The target is a DUF4333 domain-containing protein from Streptomyces.

Target sequence: MTTRNGHTVSKDKLADTVAERLAATTGQAKPDITCPEALEGKADATTRCTLTAADGSTLGVTVTVSAVDGDNVDFDIKADDTPTPAS

Starting minibinder sequence: MSKFFEFYKKLSPEYKDVAEEMEKIMEEFEKEGLPKEEARKKFRKLVKKYSEQRPELDQSLQMMLVYMDQILDELEKRR

Predicted complex (target, then binder):
């Protein structure tokens, strides 16, 4: 993912990037990802995003900046080990 | 990993079946030398099978895949 020097990744762009990564990793369609906050393009910055299934259940994912190489920002994405059921 | 499978096993017979098949694939990976890429293919094929039969489950099955792919990567790093 590419950011401008010394600035943040918007929450909408972050959500789209996470969705693209998970789709590529799983070989499935892009999931419904929501990120409530922008993420600083700086190593070890972290935020929480949410994958929402059609039945309303959710899976939390933690997104951490793992590396910054010039304009490129790499992320680690770590899913929670337990989903939250639909209410 | 056991909390993840127990969550799904309690939701419905369909999720219980998927979780049990995923546990078998994970056992092949951990104990029988199944390569990571082959395990990933098996997980994807399993999810596709159930999604085709029950399209309403597609996103929930993707959640399971996300977690399983993460676990495969973590376990391989420890080898």
């Amino acid at each position: 993912m590419t950011t401008r020097n010394g600035h943040t990744v918007s929450k909408d762009k972050l959500a789209d990037t996470v969705a693209e990564r998970l789709a590529a990793t799983t070989g499935q369609a892009k999931p419904d990802i929501t990120c409530p906050e922008a993420l600083e393009g700086k190593a070890d910055a972290t935020t929480r995003c949410t994958l929402t299934a059609a039945d309303g259940s959710t899976l939390g994912v933690t997104v951490t900046v793992s590396a910054v190489d010039g304009d490129n920002v790499d992320f680690d994405i770590k899913a929670d080990d337990t989903p939250t059921p639909a209410s | 990993m056991s909390k993840f499978f127990e969550f799904y096993k309690k939701l419905s017979p369909e999720y219980k079946d998927v979780a049990e098949e995923m546990e078998k694939i994970m056992e092949e990976f951990e104990k029988e030398g199944l390569p990571k890429e082959e395990a990933r293919k098996k997980f994807r094929k399993l999810v596709k099978k159930y999604s085709e039969q029950r399209p309403e489950l597609d996103q929930s099955l993707q959640m399971m895949l996300v977690y399983m792919d993460q676990i495969l990567d973590e376990l391989e790093k420890r080898r």

All structures and outcomes below are computed with a structural model and, however plausible, have not been verified by experiment.

Variant K3R/Q59E/E74L alters binder K3, which grazes target T82; Q59, which contacts target A53 and A54 and hydrogen-bonds to the A54 backbone; and E74, which forms a salt bridge with target K78. Predicted binding is reduced, and the model cannot place the binder reliably. The lost salt bridge may contribute, as may the new charge at 59. The starting design remains the parent sequence.

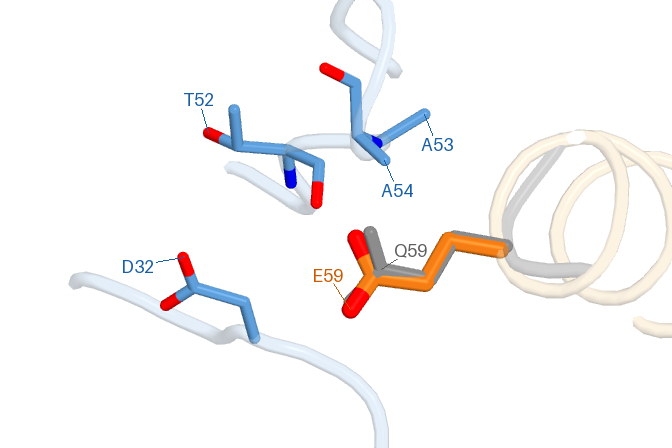
Q59E near target A53 and A54, with the old side chain gray, the new one orange and target residues blue. Only one of the repeated predictions is pictured each time, with dashes for its possible hydrogen bonds; the text counts only contacts that most of the models share.

M63S/D69T changes two residues in binder helix 4: M63 lies against target L51, A53, T58 and L59, and D69 against target T25. The pair is computed to be highly unfavorable and is discarded. No dependable complex emerges, plausibly because a small, polar serine cannot cover the largely nonpolar patch under methionine.

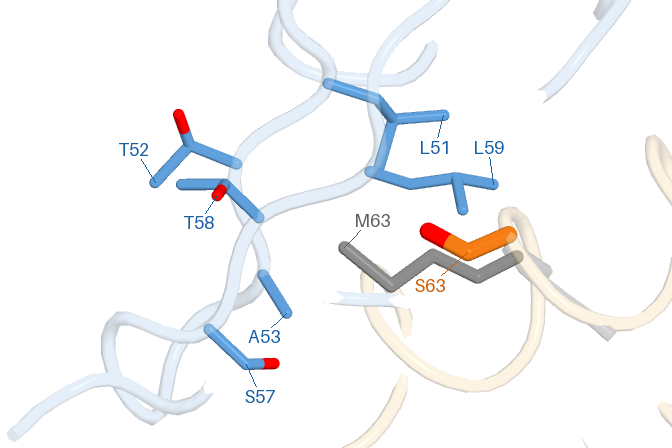
M63S with target L51, A53, T58 and L59.

In K3P/E30K/Q59D, binder K3 again starts at the edge of target T82 and Q59 at target A53 and A54, while E30 has no lasting target contact. These mutations are predicted to strengthen binding and give the new parent sequence. D59 keeps the A53 contact and the A54 backbone hydrogen bond, and P3 brushes target D81 and T82. Binder F4 gains contact with target L59 and a backbone-to-backbone hydrogen bond with D81, so better seating of helix 1 may explain the gain.

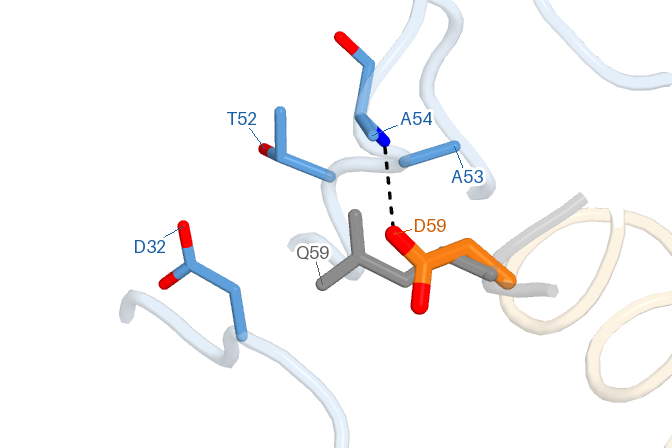
Q59D beside target A53 and A54.

F4M/Y67N replaces two aromatic binder residues: F4, which meets target L59, D81 and P83, and Y67, which rests on D81. Predicted binding is improved, and both mutations are kept. M4 preserves the contacts of F4, backbone hydrogen bond included, whereas N67 only skims target D80 and D81. Binder P3, F7 and M63 gain contacts with target D81, T82 and P83, respectively, although F7 leaves T84 and M63 leaves A53. Removing two rings may let this target loop settle closer.

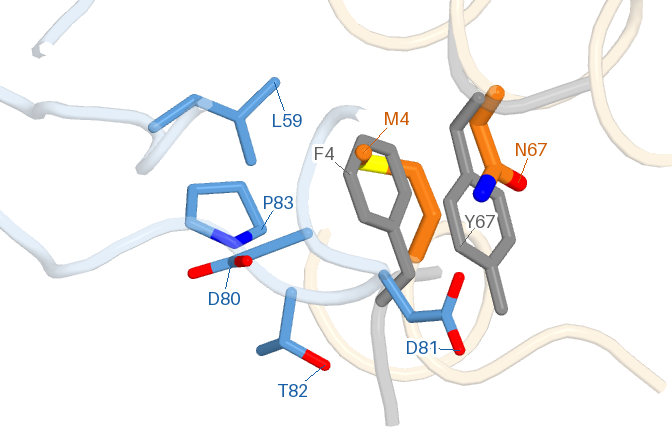
F4M and Y67N with target L59 and residues D80 to P83.

Binder S60 now only grazes target D55, as N67 does target D80 and D81. Mutating them in S60H/N67K is computed to be favorable, and the variant becomes the parent sequence. H60 hydrogen-bonds to D55, while K67 forms a salt bridge with D81 and a hydrogen bond to the target A79 backbone. Binder D58 and Q70 add hydrogen bonds to target Q28 and I77. These polar pairings probably outweigh the like charge of nearby target K78 and a few contacts lost by binder M4 and R44.

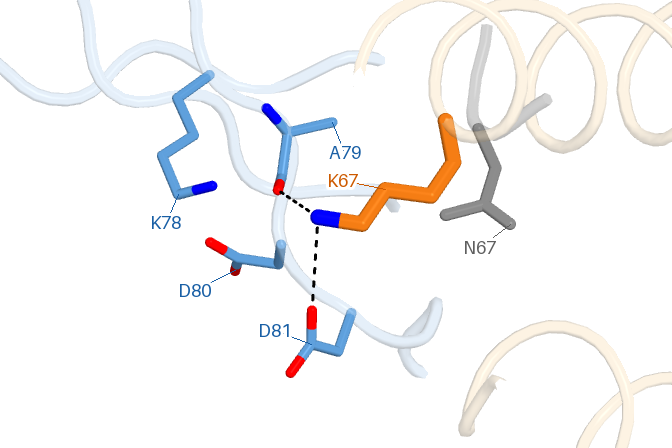
N67K among target K78, A79, D80 and D81.

R44L/D59N acts on binder R44 in helix 3, which hydrogen-bonds to the backbone of target A24 and T25, and D59, which contacts target A53 and bonds to the A54 backbone. The variant is predicted to weaken binding greatly and is dropped. L44 merely touches target T26, N59 moves to target D55, and binder D58 loses its bond to target Q28. The loss of hydrogen bonds at both mutated sites is a likely cause.

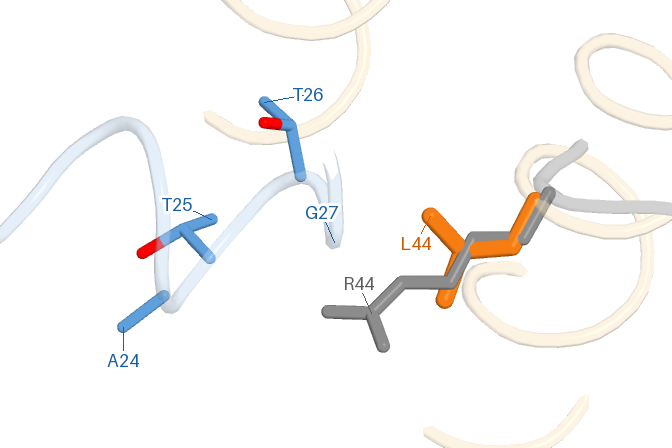
R44L beside target A24, T25, T26 and G27.

Variant M63V/V66S alters binder M63, which covers target L51, T58, L59 and P83, and V66, which contacts target L22. Predicted binding is sharply reduced, so the parent sequence stands. The binding mode becomes uncertain. Valine has less reach than methionine and serine is polar, so the nonpolar center of the interface is probably left poorly filled.

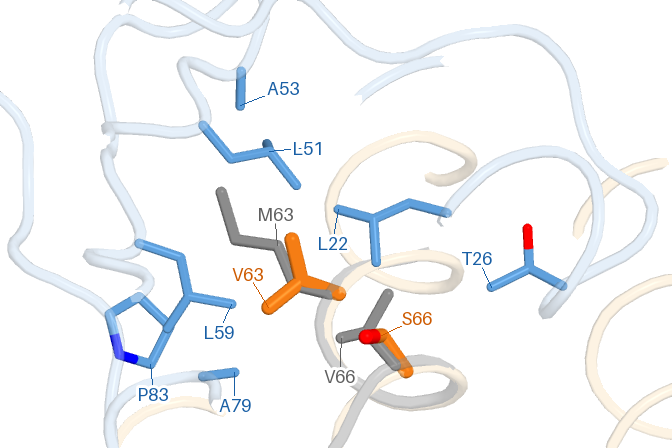
M63V and V66S laid onto the earlier design's pose, near target L22, L51 and L59.

V66I/Q70N changes binder V66, against target L22, and Q70, which contacts target K78 and A79 and hydrogen-bonds to the backbone of I77 and A79. The combination is predicted to strengthen binding and is carried forward. I66 stays on L22, and the shorter N70 keeps both hydrogen bonds. Binder M63 reaches target S57, while K67 gains contact with A79 and D80 and is no longer close to K78. Fuller packing and less charge repulsion could both contribute.

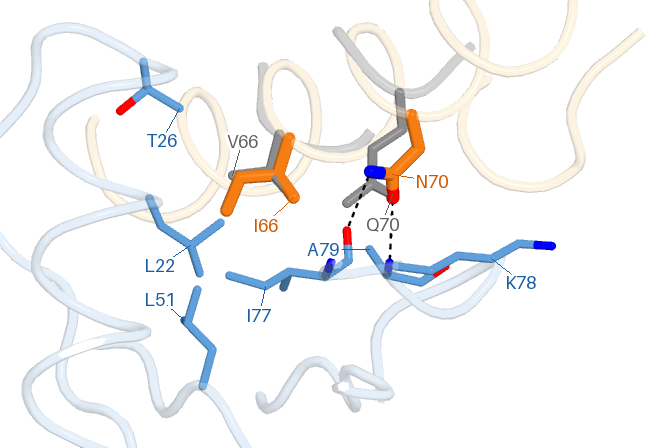
Q70N and V66I with target L22, I77, K78 and A79.

D59A/M63P/N70Y replaces binder D59 and N70, which hydrogen-bond to the target backbone at A54 and at I77 and A79, along with M63, which covers the patch around target L51 and L59. It is computed to be strongly unfavorable and is rejected. The model finds no convincing arrangement for the complex. Proline probably distorts helix 4, and neither alanine nor tyrosine is likely to reproduce the polar contacts.

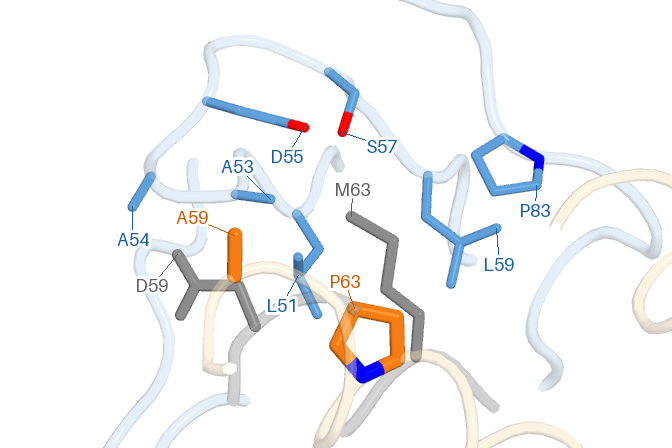
M63P and D59A near target L51, A53, A54 and L59.

In D59K/L61Y/K67T, the binder residues replaced are D59, at target A53 and A54; L61, which grazes target Q28; and K67, which bonds to the target A79 backbone and pairs with D81. Predicted binding is much reduced, and none of the mutations is kept. K59 only brushes target D32, Y61 has no persistent contact, and T67 touches D81 without a salt bridge. Binder M4 also loses its backbone bond to D81, suggesting that several polar anchors give way together.

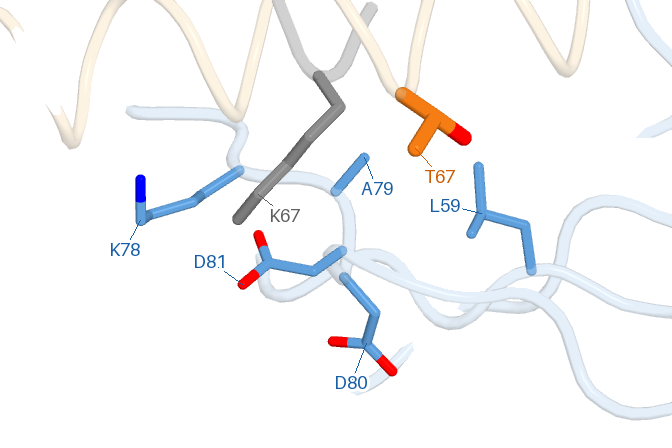
K67T beside target A79, D80 and D81.

P3N/K67Y mutates two binder residues that meet target D81: P3 by simple contact, and K67 through a salt bridge, alongside its bond to the A79 backbone. The variant is predicted to weaken binding, leaving the parent sequence in place. N3 adds a hydrogen bond to D81, and Y67 lies against D80 and D81, but these apparently do not compensate for the lysine's charge pairing and backbone bond.

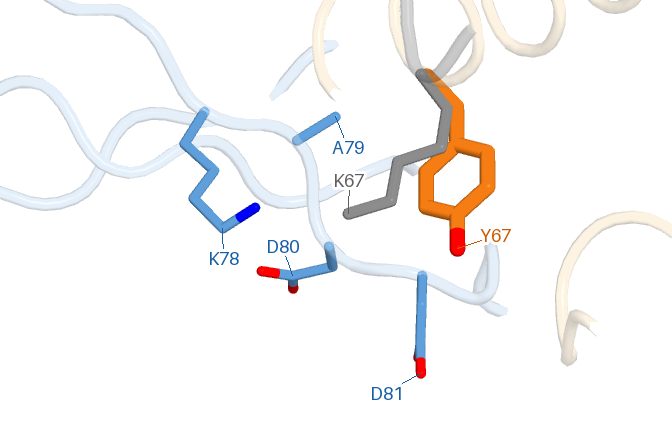
K67Y with target K78, A79, D80 and D81.

Variant D59L/L61Q exchanges binder D59, which touches target A53 and bonds to the A54 backbone, and L61, at the margin of target Q28. It is computed to be very unfavorable and is set aside. The binder shifts, with its new leucine contacting target A53, S57, T58, L59 and P83, and Q61 making no stable contact. The A54 bond is gone, as is the bond from binder M4 to target D81. Leucine may be drawn into the nonpolar patch at the expense of these anchors.

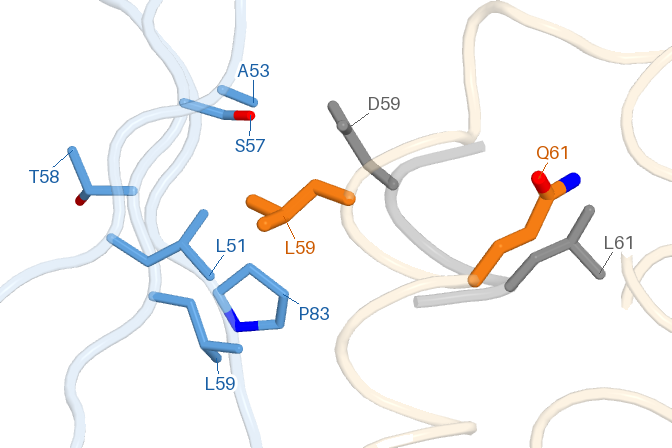
D59L and L61Q, with the old binder laid onto the new pose, near target A53, L59 and P83.

L65I/I66T changes binder L65, which rests against target T26, and I66, against target L22. Predicted binding is reduced, and the parent sequence is retained. I65 still contacts T26, but T66 only skims target L22, T26 and A79. As with serine earlier, a smaller, polar side chain at 66 seems a poor partner for leucine.

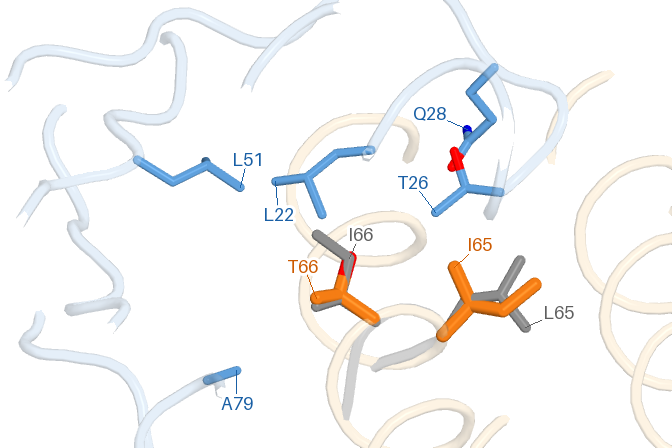
I66T and L65I near target L22, T26 and A79.

In F7Y/V47E, binder F7 starts against target T82, P83 and P85, and V47 in slight contact with target Q28. Predicted binding is essentially unchanged, so the variant is not adopted. Y7 retains T82 and P83 but loses P85, while E47 hydrogen-bonds to Q28. The two effects may cancel, or both may be small.

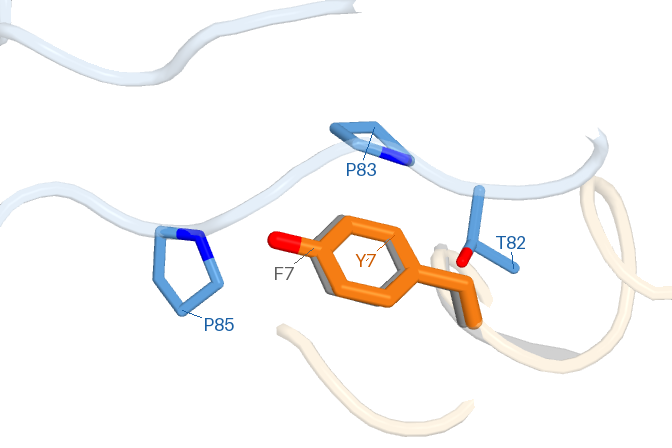
F7Y against target T82, P83 and P85.

M1S/D69H/D73E alters binder D69, which contacts target T25, together with M1 and D73, neither of which makes a lasting target contact. The set is computed to be favorable and becomes the parent sequence. H69 remains on T25, S1 and E73 still have no steady partner, and binder M4 gains contact with target T82. These modest differences do not clearly explain the improvement.

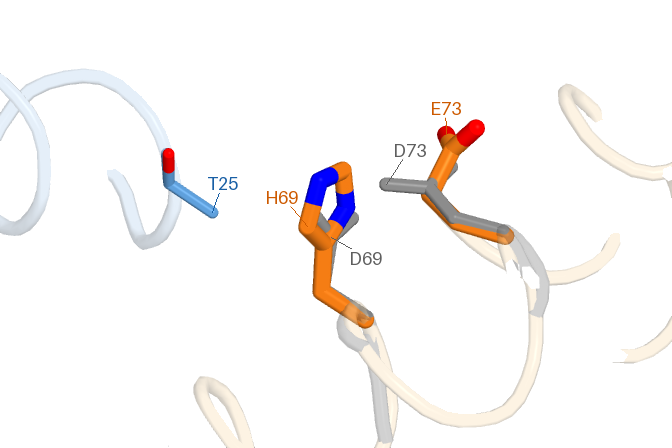
D69H and D73E, shown with target T25.

P3M/H69R replaces binder P3, next to target D81, and H69, next to target T25. Together they are predicted to weaken binding and are not kept. M3 touches both D81 and T82, binder M4 loses T82, and R69 stays on T25. Proline may suit the start of helix 1 better, but the contacts offer no clear cause.

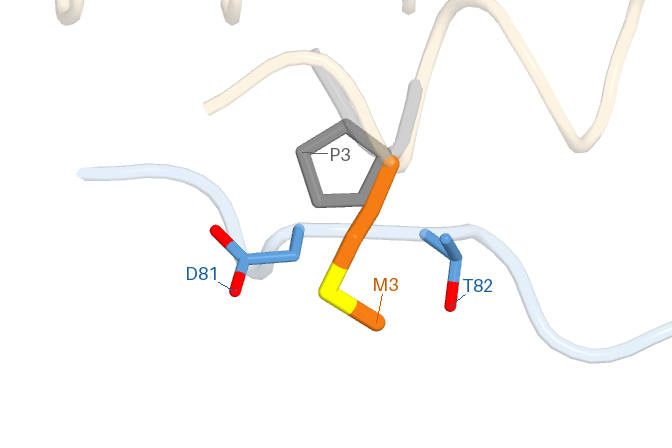
P3M beside target D81 and T82.

Variant H69F/L75I changes binder H69, on target T25, and L75, which has no regular target contact. Its computed effect is roughly neutral, and the parent sequence stays. F69 keeps the T25 contact, I75 gains none, and binder M63 loses target S57. Either ring appears acceptable at 69.

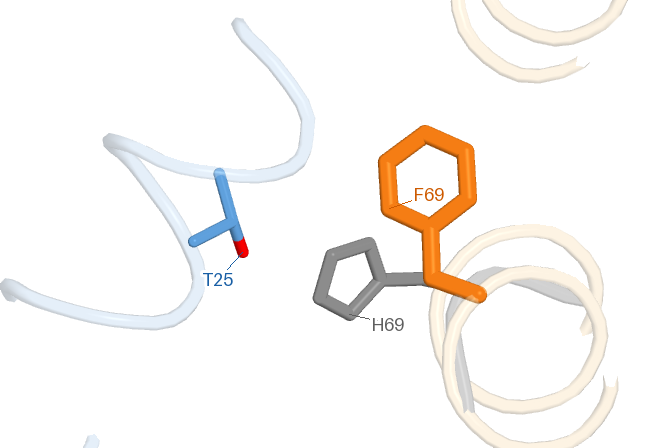
H69F against target T25.

M4F/Q62Y mutates binder M4, which contacts target T82 and P83 and shares a backbone hydrogen bond with D81, and Q62, which hydrogen-bonds to target T26 and the A29 backbone while touching Q28 and P31. Predicted binding is greatly reduced, and the variant is rejected. F4 touches only D81, without the hydrogen bond. Y62 keeps most contacts but loses the bond to T26, and binder D58 loses its bond to Q28. Phenylalanine made the D81 bond in an earlier parent sequence, so its loss here may depend on the surrounding mutations.

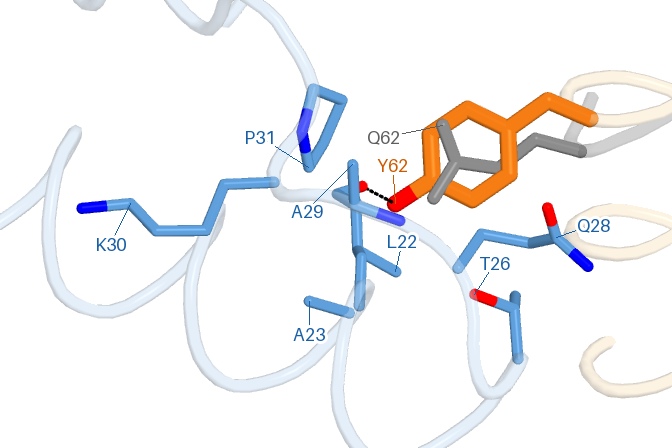
Q62Y among target T26, Q28, A29 and P31.

The best design overall is the parent sequence established by M1S/D69H/D73E. It has a confidently modelled interface, and its predicted binding is much improved over the start.

Final minibinder sequence: SSPMFEFYKKLSPEYKDVAEEMEKIMEEFKKEGLPKEEARKKFRKLVKKYSEQRPELDDHLQMMLIKMHNILEELEKRR

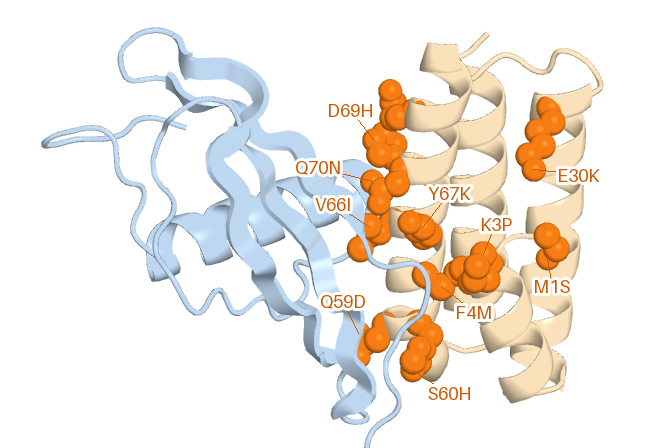
The whole final complex, with the target pale blue, the binder pale orange and side chains that differ from the start as orange spheres.

Because every variant combines mutations, the preferences of individual positions are inferred. The predictions favor an interface carried by binder helix 4, with a nonpolar center: a long, flexible methionine at 63 over target L51 and L59, isoleucine at 66 against target L22, and leucine at 65 against target T26. Around it, they favor well-placed polar groups on the binder: D59 for the target A54 backbone, H60 for D55, Q62 for T26 and the A29 backbone, K67 for D81 and the A79 backbone, and N70 for the I77 and A79 backbone. A ring at binder position 69 suits target T25. In helix 1, binder P3, M4, F7 and Y8 hold the target loop from D81 to P85, with a backbone hydrogen bond at position 4 and aromatic rings against the target's prolines.

The predictions argue against short side chains or proline at binder position 63, small polar ones at 66, and giving up aspartate at 59, glutamine at 62 or lysine at 67. Additional contacts are not favored when they come at the cost of the hydrogen bonds and salt bridge that surround the nonpolar center.